Engineer: The target is a recombinase domain-containing protein from Flavobacterium: MINAALKKKIVTTLGKQYSGKIIEYLNKNGVYNQKGEPYSASSIQNIVGGRKNETVESHILNLLASEQKRLKLLKIKKSKIIKNK

The starting nanobody, numbered sequentially along its chain, is: DVQLVESGGGLVQPGGSLRLSCAASGDTSGIDNMGWYRQAPGKQRELVATITPRGIANYADSVKGRFTISRDNAKNTVYLQMNSLRPEDTAVYYCNALRFLGVTRFIQYWGQGTLVTVSS

Backbone model:
Amino acid sequence: MINAALKKKIVTTLGKQYSGKIIEYLNKNGVYNQKGEPYSASSIQNIVGGRKNETVESHILNLLASEQKRLKLLKIKKSKIIKNK
Amino acid sequence: DVQLVESGGGLVQPGGSLRLSCAASGDTSGIDNMGWYRQAPGKQRELVATITPRGIANYADSVKGRFTISRDNAKNTVYLQMNSLRPEDTAVYYCNALRFLGVTRFIQYWGQGTLVTVSS
Repeated sequence: MINAALKKKIVTTLGKQYSGKIIEYLNKNGVYNQKGEPYSASSIQNIVGGRKNETVESHILNLLASEQKRLKLLKIKKSKIIKNK
Repeated sequence: DVQLVESGGGLVQPGGSLRLSCAASGDTSGIDNMGWYRQAPGKQRELVATITPRGIANYADSVKGRFTISRDNAKNTVYLQMNSLRPEDTAVYYCNALRFLGVTRFIQYWGQGTLVTVSS
């Protein structure tokens, strides 16, 4: 289950529109709910709020790792531009 | 609009194999994930397998190791190779395709289904 600390990390890393980013990631990996349909925003919000779903939680962790790497690289790029001026 | 046509169903003995095909036609340019669902008599339709345009496959636990989904994007066709068939696999198998309209919105297209009967 997603605890309060991980929820905070999800929001700070992905922003207020975290459900949309998670849904897009799940769709690109072919991960559907038990009905065999794409997850809804409310379902993702419930899972982030503590509803058990180990598959979605695993994919969220992968997405967070990927996004943190992207943000780190962007920070490095911005730093290079600023310093060279 | 999109039309899906399944083929390859039939009667097979336990332990046998079948290969299902599903061809999409019409306005296929926006089709994303495709998949196979099945519905046994008196039961709800269940997901069997999905495949993304990039070839990432997911399977229901009940079919892992026995079924293989694949797709040919040039032909807009998805396949389901079903091996080691069991009586419990008896169902109408439906092809499905998704068109995403946005992050959370989608349209589903369904075929009419093909009957698979596994019986001795």

Analyst: Every structure and outcome here comes from prediction, and none is measured.

Engineer: The first trial is Thr50Ile+Gln108His in the binder. What happens?

Analyst: Thr50, in CDR2, hydrogen-bonds to the backbone of target Gly30 and rests against target Tyr32, while Gln108, in CDR3, grazes target Glu37. The pair ranks better and becomes the parent. Ile50 lies against both Gly30 and Tyr32, and His108 only brushes target Glu37 and Pro38. Nonpolar packing may suit that patch better than a hydroxyl, though neither swap is isolated.

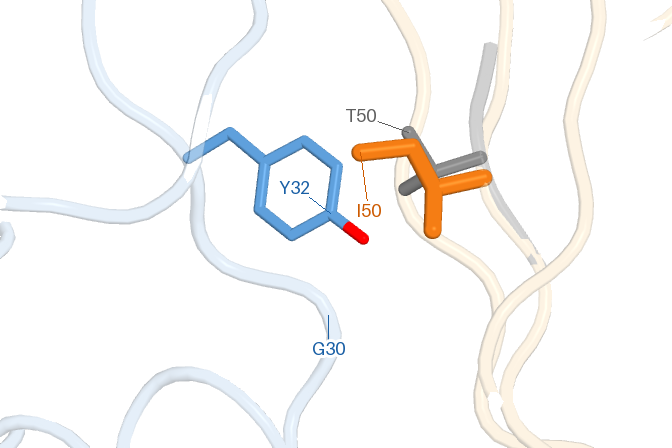
Thr50Ile beside target Gly30 and Tyr32, with the old side chain gray, the new one orange and target residues blue. These views use one predicted model apiece and draw its polar contacts as dashes; the text goes by what most predictions agree on, which may be fewer bonds.

Engineer: What about Phe106Tyr+His108Arg, both in CDR3?

Analyst: Phe106 sits against target Pro38, and His108 has only those light contacts. Predicted binding is improved, so both swaps carry forward. Tyr106 keeps the proline contact, Arg108 hydrogen-bonds to the backbone of target Gly36, and binder Leu98 regains a contact with target Tyr32. Either swap could be responsible.

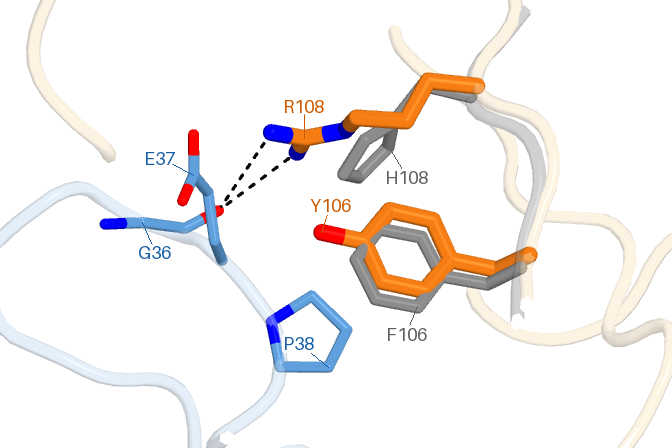
Phe106Tyr+His108Arg with target Gly36, Glu37 and Pro38.

Engineer: And Thr104Asn, in the same loop?

Analyst: Thr104 just skims target Ile23. Predicted binding is essentially unchanged, and the parent stays. Asn104 also reaches target Tyr39, Ser40 and Ala41, but all its contacts are glancing, probably too light to matter.

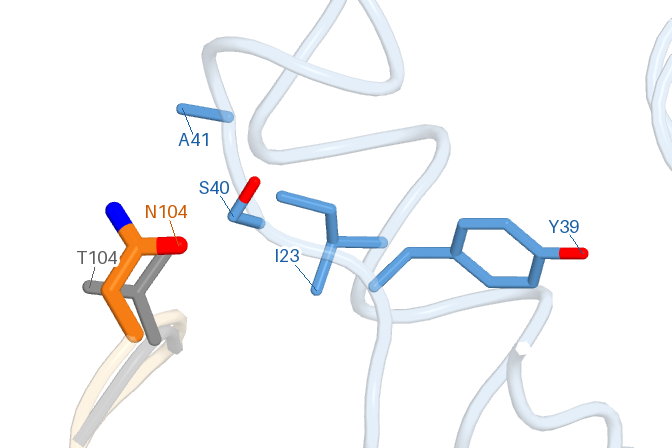
Thr104Asn with target Ile23, Tyr39, Ser40 and Ala41.

Engineer: How does Tyr106Leu fare?

Analyst: Tyr106 leans on target Pro38. With leucine, computed binding goes down. Leu106 still meets the proline, but aromatic rings stack well against proline rings, and a branched side chain may be a poor substitute.

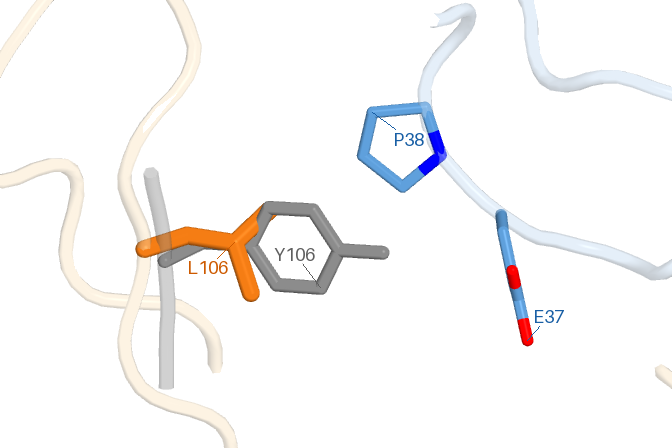
Tyr106Leu near target Glu37 and Pro38.

Engineer: What does Asn33Gln+Phe100Leu do?

Analyst: Asn33, in CDR1, hydrogen-bonds to target Tyr32 and the backbone of target Asn27, while Phe100, in CDR3, lies against Asn27. The variant ranks worse. Gln33 touches Tyr32 but bonds to the backbone of target Gly36 instead, and Leu100 hardly reaches Asn27. Binder framework residues Tyr37 and Leu47 lose Gly36, with Tyr37 bonding to the backbone of target Lys35. The longer amide may displace this network, or the lost ring may matter.

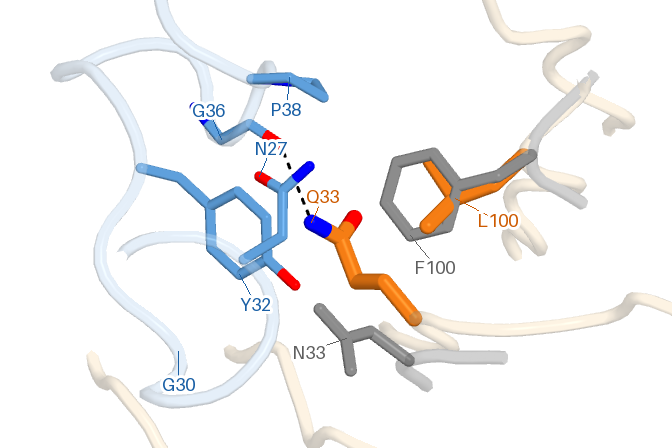
Asn33Gln+Phe100Leu with target Asn27, Gly30, Tyr32, Gly36 and Pro38.

Engineer: And Asn33Asp+Val103Ala?

Analyst: Asn33 has those same hydrogen bonds, and Val103, in CDR3, covers Gly20 and Ile23 on a target helix. Predicted affinity is lower. Asp33 keeps the bond to target Tyr32 but loses the one to target Asn27. Ala103 contacts target Gly20 and Glu24, and its backbone bonds to Asn27. Aspartate lacks asparagine's hydrogen-bond donor, a plausible cause, though the smaller alanine may contribute.

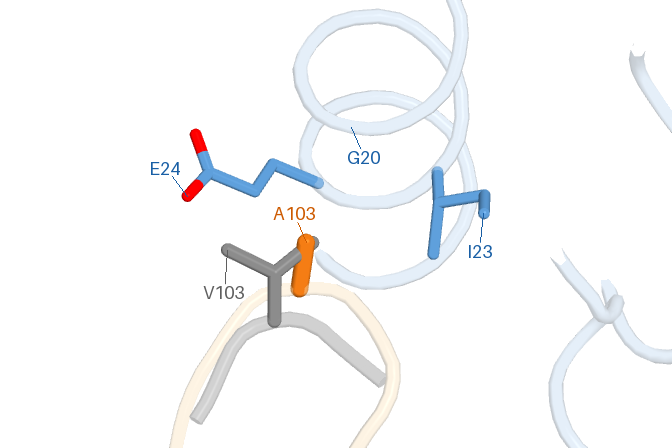
Val103Ala with target Gly20, Ile23 and Glu24.

Engineer: What comes of Ile50Tyr?

Analyst: Ile50 rests against target Tyr32. The swap is far inferior by the score. Tyr50 keeps that contact and bonds to the Tyr32 backbone, but binder Asn58 loses its bond to the backbone of target Asn29. The ring may be too bulky to let its CDR2 neighbours settle.

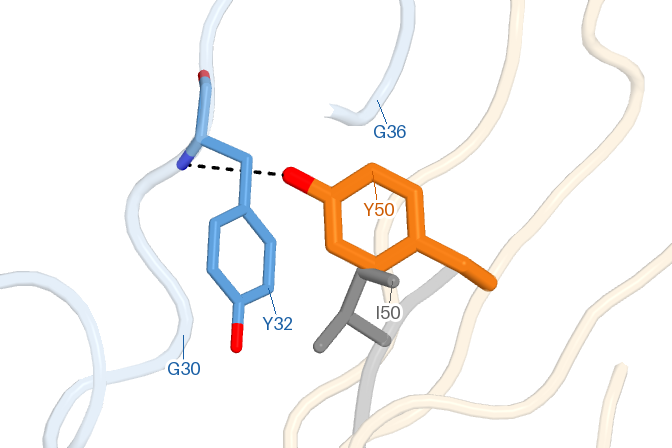
Ile50Tyr with target Gly30, Tyr32 and Gly36.

Engineer: How about Asn33Glu?

Analyst: Asn33 links target Asn27 and Tyr32. Computed binding goes down sharply. The variant cannot be placed reliably on the target, so its contacts are unknown. A longer, charged side chain with no donor probably fits poorly where the short amide sat.

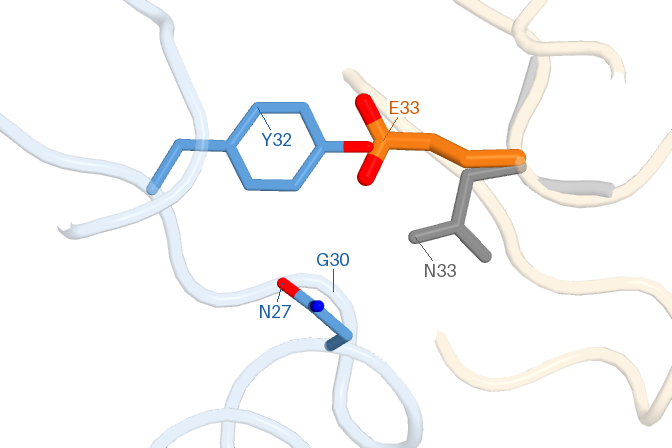
Asn33Glu laid onto the parent's pose, with target Asn27, Gly30 and Tyr32.

Engineer: What does Leu98Ile do in CDR3?

Analyst: Leu98 touches target Tyr32 and Pro38. Predicted affinity is higher, making this the parent. Ile98 retains only Pro38, while binder Val103 gains target Glu24. Branching nearer the backbone may seat the loop better, but the contacts alone don't explain the gain.

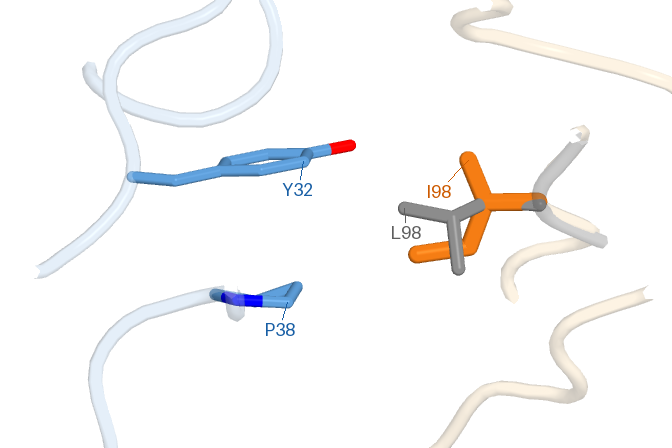
Leu98Ile with target Tyr32 and Pro38.

Engineer: And Phe100Ile+Thr104Ser?

Analyst: Phe100 lies against target Asn27, and Thr104 grazes target Ile23 and Ala41. This pair ranks far worse. Ser104 bonds to the Ala41 backbone, but Ile100 only brushes Asn27. Binder Ile98 loses target Pro38, and binder Val103 loses target Ile23 and Glu24. The phenyl ring may brace CDR3, although the two swaps cannot be separated.

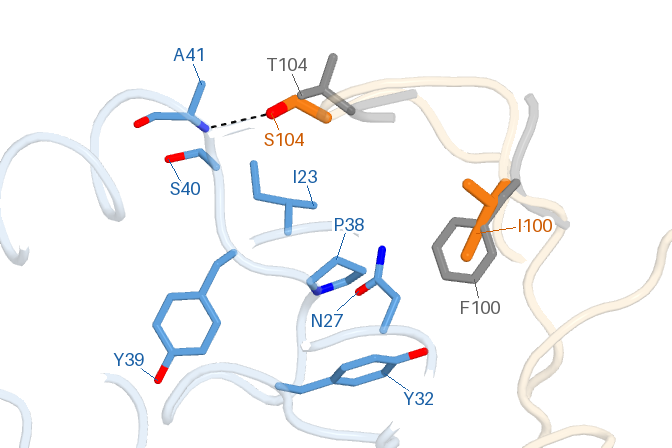
Phe100Ile+Thr104Ser with target Ile23, Asn27, Pro38 and Ala41 among the residues drawn.

Engineer: What happens with Thr52Tyr+Ile56Leu in CDR2?

Analyst: Both original residues sit against target Asn29. Predicted binding is greatly reduced. No dependable arrangement of the complex emerges, so contacts offer no explanation. Crowding by the much larger tyrosine is one possibility.

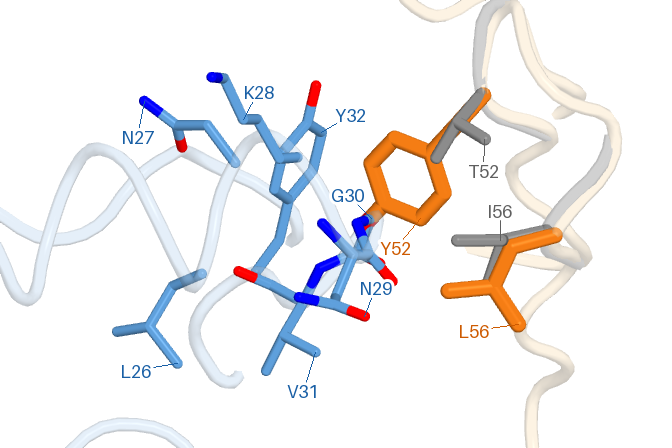
Thr52Tyr+Ile56Leu laid onto the parent's pose, with target Leu26 through Tyr32.

Engineer: How does Arg108Ser compare?

Analyst: Arg108 hydrogen-bonds to the backbone of target Gly36. The variant ranks about the same, and the parent keeps arginine. Ser108 makes no lasting contact with the target, which suggests that bond contributes little.

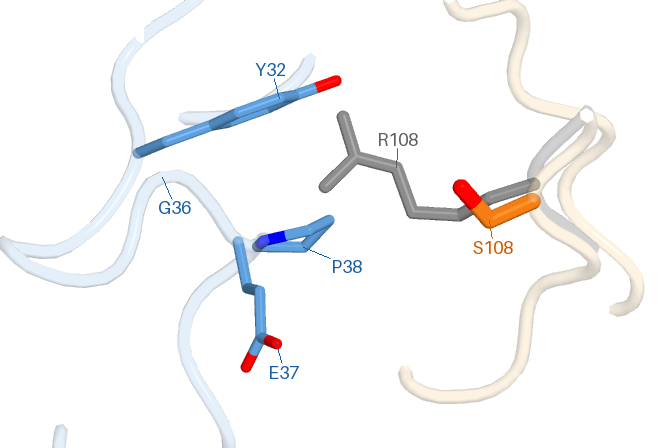
Arg108Ser with target Tyr32, Gly36, Glu37 and Pro38.

Engineer: What about Val103Leu+Tyr106Arg?

Analyst: Val103 covers target Gly20, Ile23 and Glu24, and Tyr106 meets target Pro38. Predicted affinity is much lower. Leu103 loses Ile23, while its backbone bonds to target Asn27. Arg106 keeps Pro38 and forms a salt bridge with target Glu37. The new polar contacts apparently cannot repay the loss of the ring, of valine's fit, or of both.

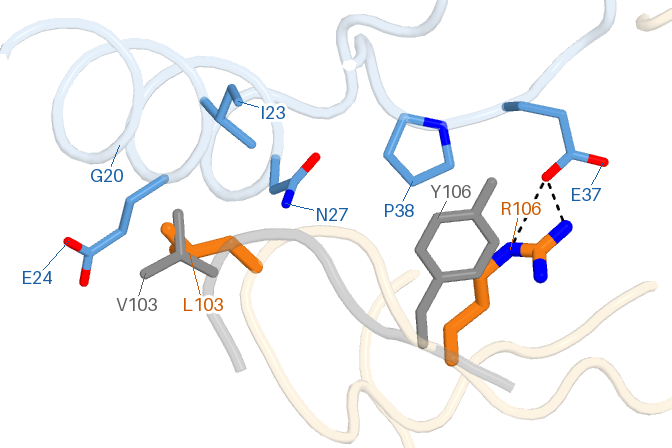
Val103Leu+Tyr106Arg with target Gly20, Ile23, Glu24, Asn27, Glu37 and Pro38.

Engineer: And Ile50Tyr+Tyr106Phe?

Analyst: Ile50 contacts target Gly30 and Tyr32, and Tyr106 contacts target Pro38. Computed binding goes down steeply. Tyr50 bonds to the backbones of Gly30 and Tyr32 and adds target Val31, while Phe106 touches target Glu37 as well as Pro38. Binder Ile98 shifts from Pro38 to Tyr32. Tyr50 is the likelier cause, given its earlier result alone, and its extra contacts may come at the cost of overall fit.

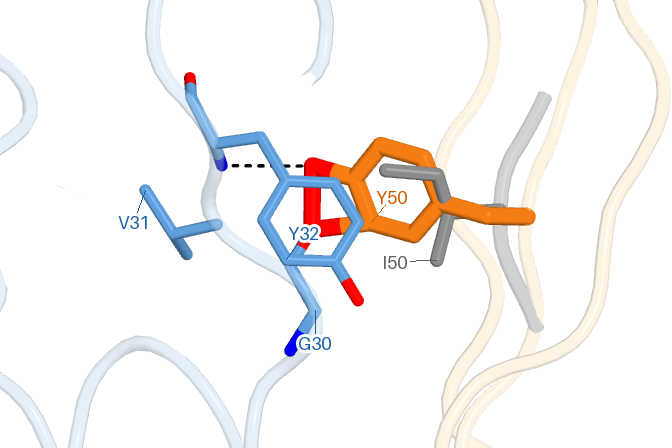
Ile50Tyr with target Gly30, Val31 and Tyr32.

Engineer: What does Ile98Phe give?

Analyst: Ile98 rests on target Pro38. Phenylalanine ranks far worse. It touches both Pro38 and target Tyr32, as leucine did, so the contacts don't account for the drop. The space may only accommodate a compact side chain.

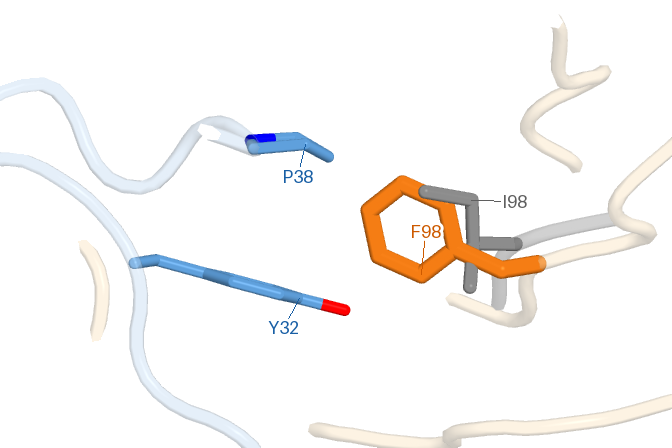
Ile98Phe with target Tyr32 and Pro38.

Engineer: How does Ile56His+Arg108Tyr fare?

Analyst: Ile56 lies against target Asn29, and Arg108 bonds to the backbone of target Gly36. The pair is inferior by the score. Tyr108 preserves the bond, whereas His56 has no consistent target contact. Since position 108 tolerates serine, lost packing at 56 seems the likelier reason.

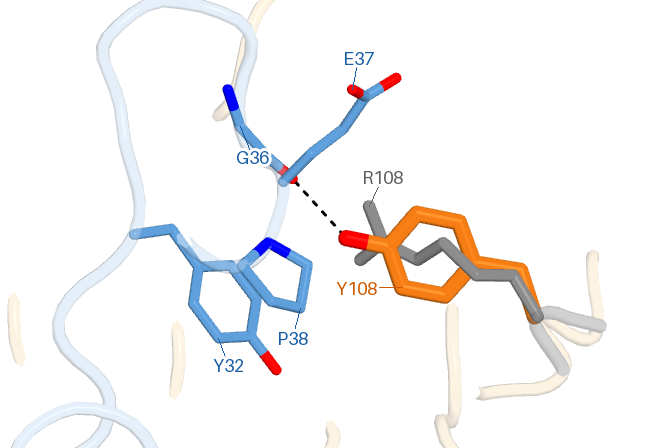
Arg108Tyr with target Tyr32, Gly36, Glu37 and Pro38.

Engineer: And Ile50Leu?

Analyst: Ile50 sits against target Gly30 and Tyr32. Predicted binding is about unchanged, so isoleucine stays. Leu50 keeps both contacts, and binder Leu47 gains one with Tyr32. A medium aliphatic side chain seems sufficient here, with either branching pattern.

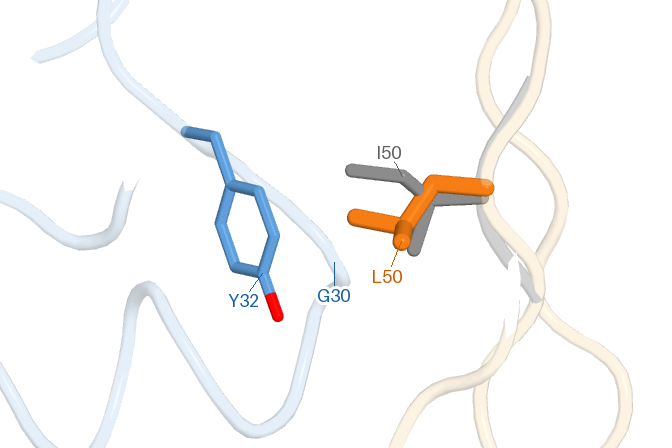
Ile50Leu with target Gly30 and Tyr32.

Engineer: Which design is best overall?

Analyst: The one carrying Thr50Ile+Leu98Ile+Phe106Tyr+Gln108Arg. It ranks far better than the start, with moderate confidence in its predicted interface. Its sequence is: DVQLVESGGGLVQPGGSLRLSCAASGDTSGIDNMGWYRQAPGKQRELVAIITPRGIANYADSVKGRFTISRDNAKNTVYLQMNSLRPEDTAVYYCNAIRFLGVTRYIRYWGQGTLVTVSS

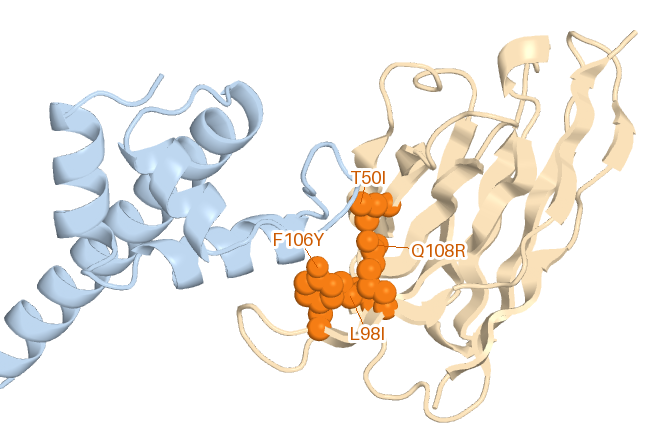
The whole final complex, with the target pale blue, the binder pale orange and side chains that differ from the start as orange spheres.

Engineer: What does this target want from a binder?

Analyst: The predictions favor closely fitted side chains against the target's loop residues Gly30, Tyr32 and Pro38. In the binder, that means isoleucine or leucine at 50, isoleucine at 98 and an aromatic ring at 106. They also favor the short amide of Asn33, bonding to target Tyr32 and the Asn27 backbone. The best design retains backbone bonds from binder Asn58 to target Asn29 and Gly30, and from binder Tyr37 to target Gly36.

Along the target's helical residues, they favor keeping binder Thr52 and Ile56 on Asn29, Phe100 on Asn27, and Val103 on Gly20, Ile23 and Glu24, though that evidence comes from paired swaps. Binder positions 104 and 108 look more tolerant.

They disfavor bulky rings at 50 and 98, a longer or acidic residue at 33, and leucine at 106. An added hydrogen bond or salt bridge is a poor reason to keep a swap that disturbs the surrounding fit.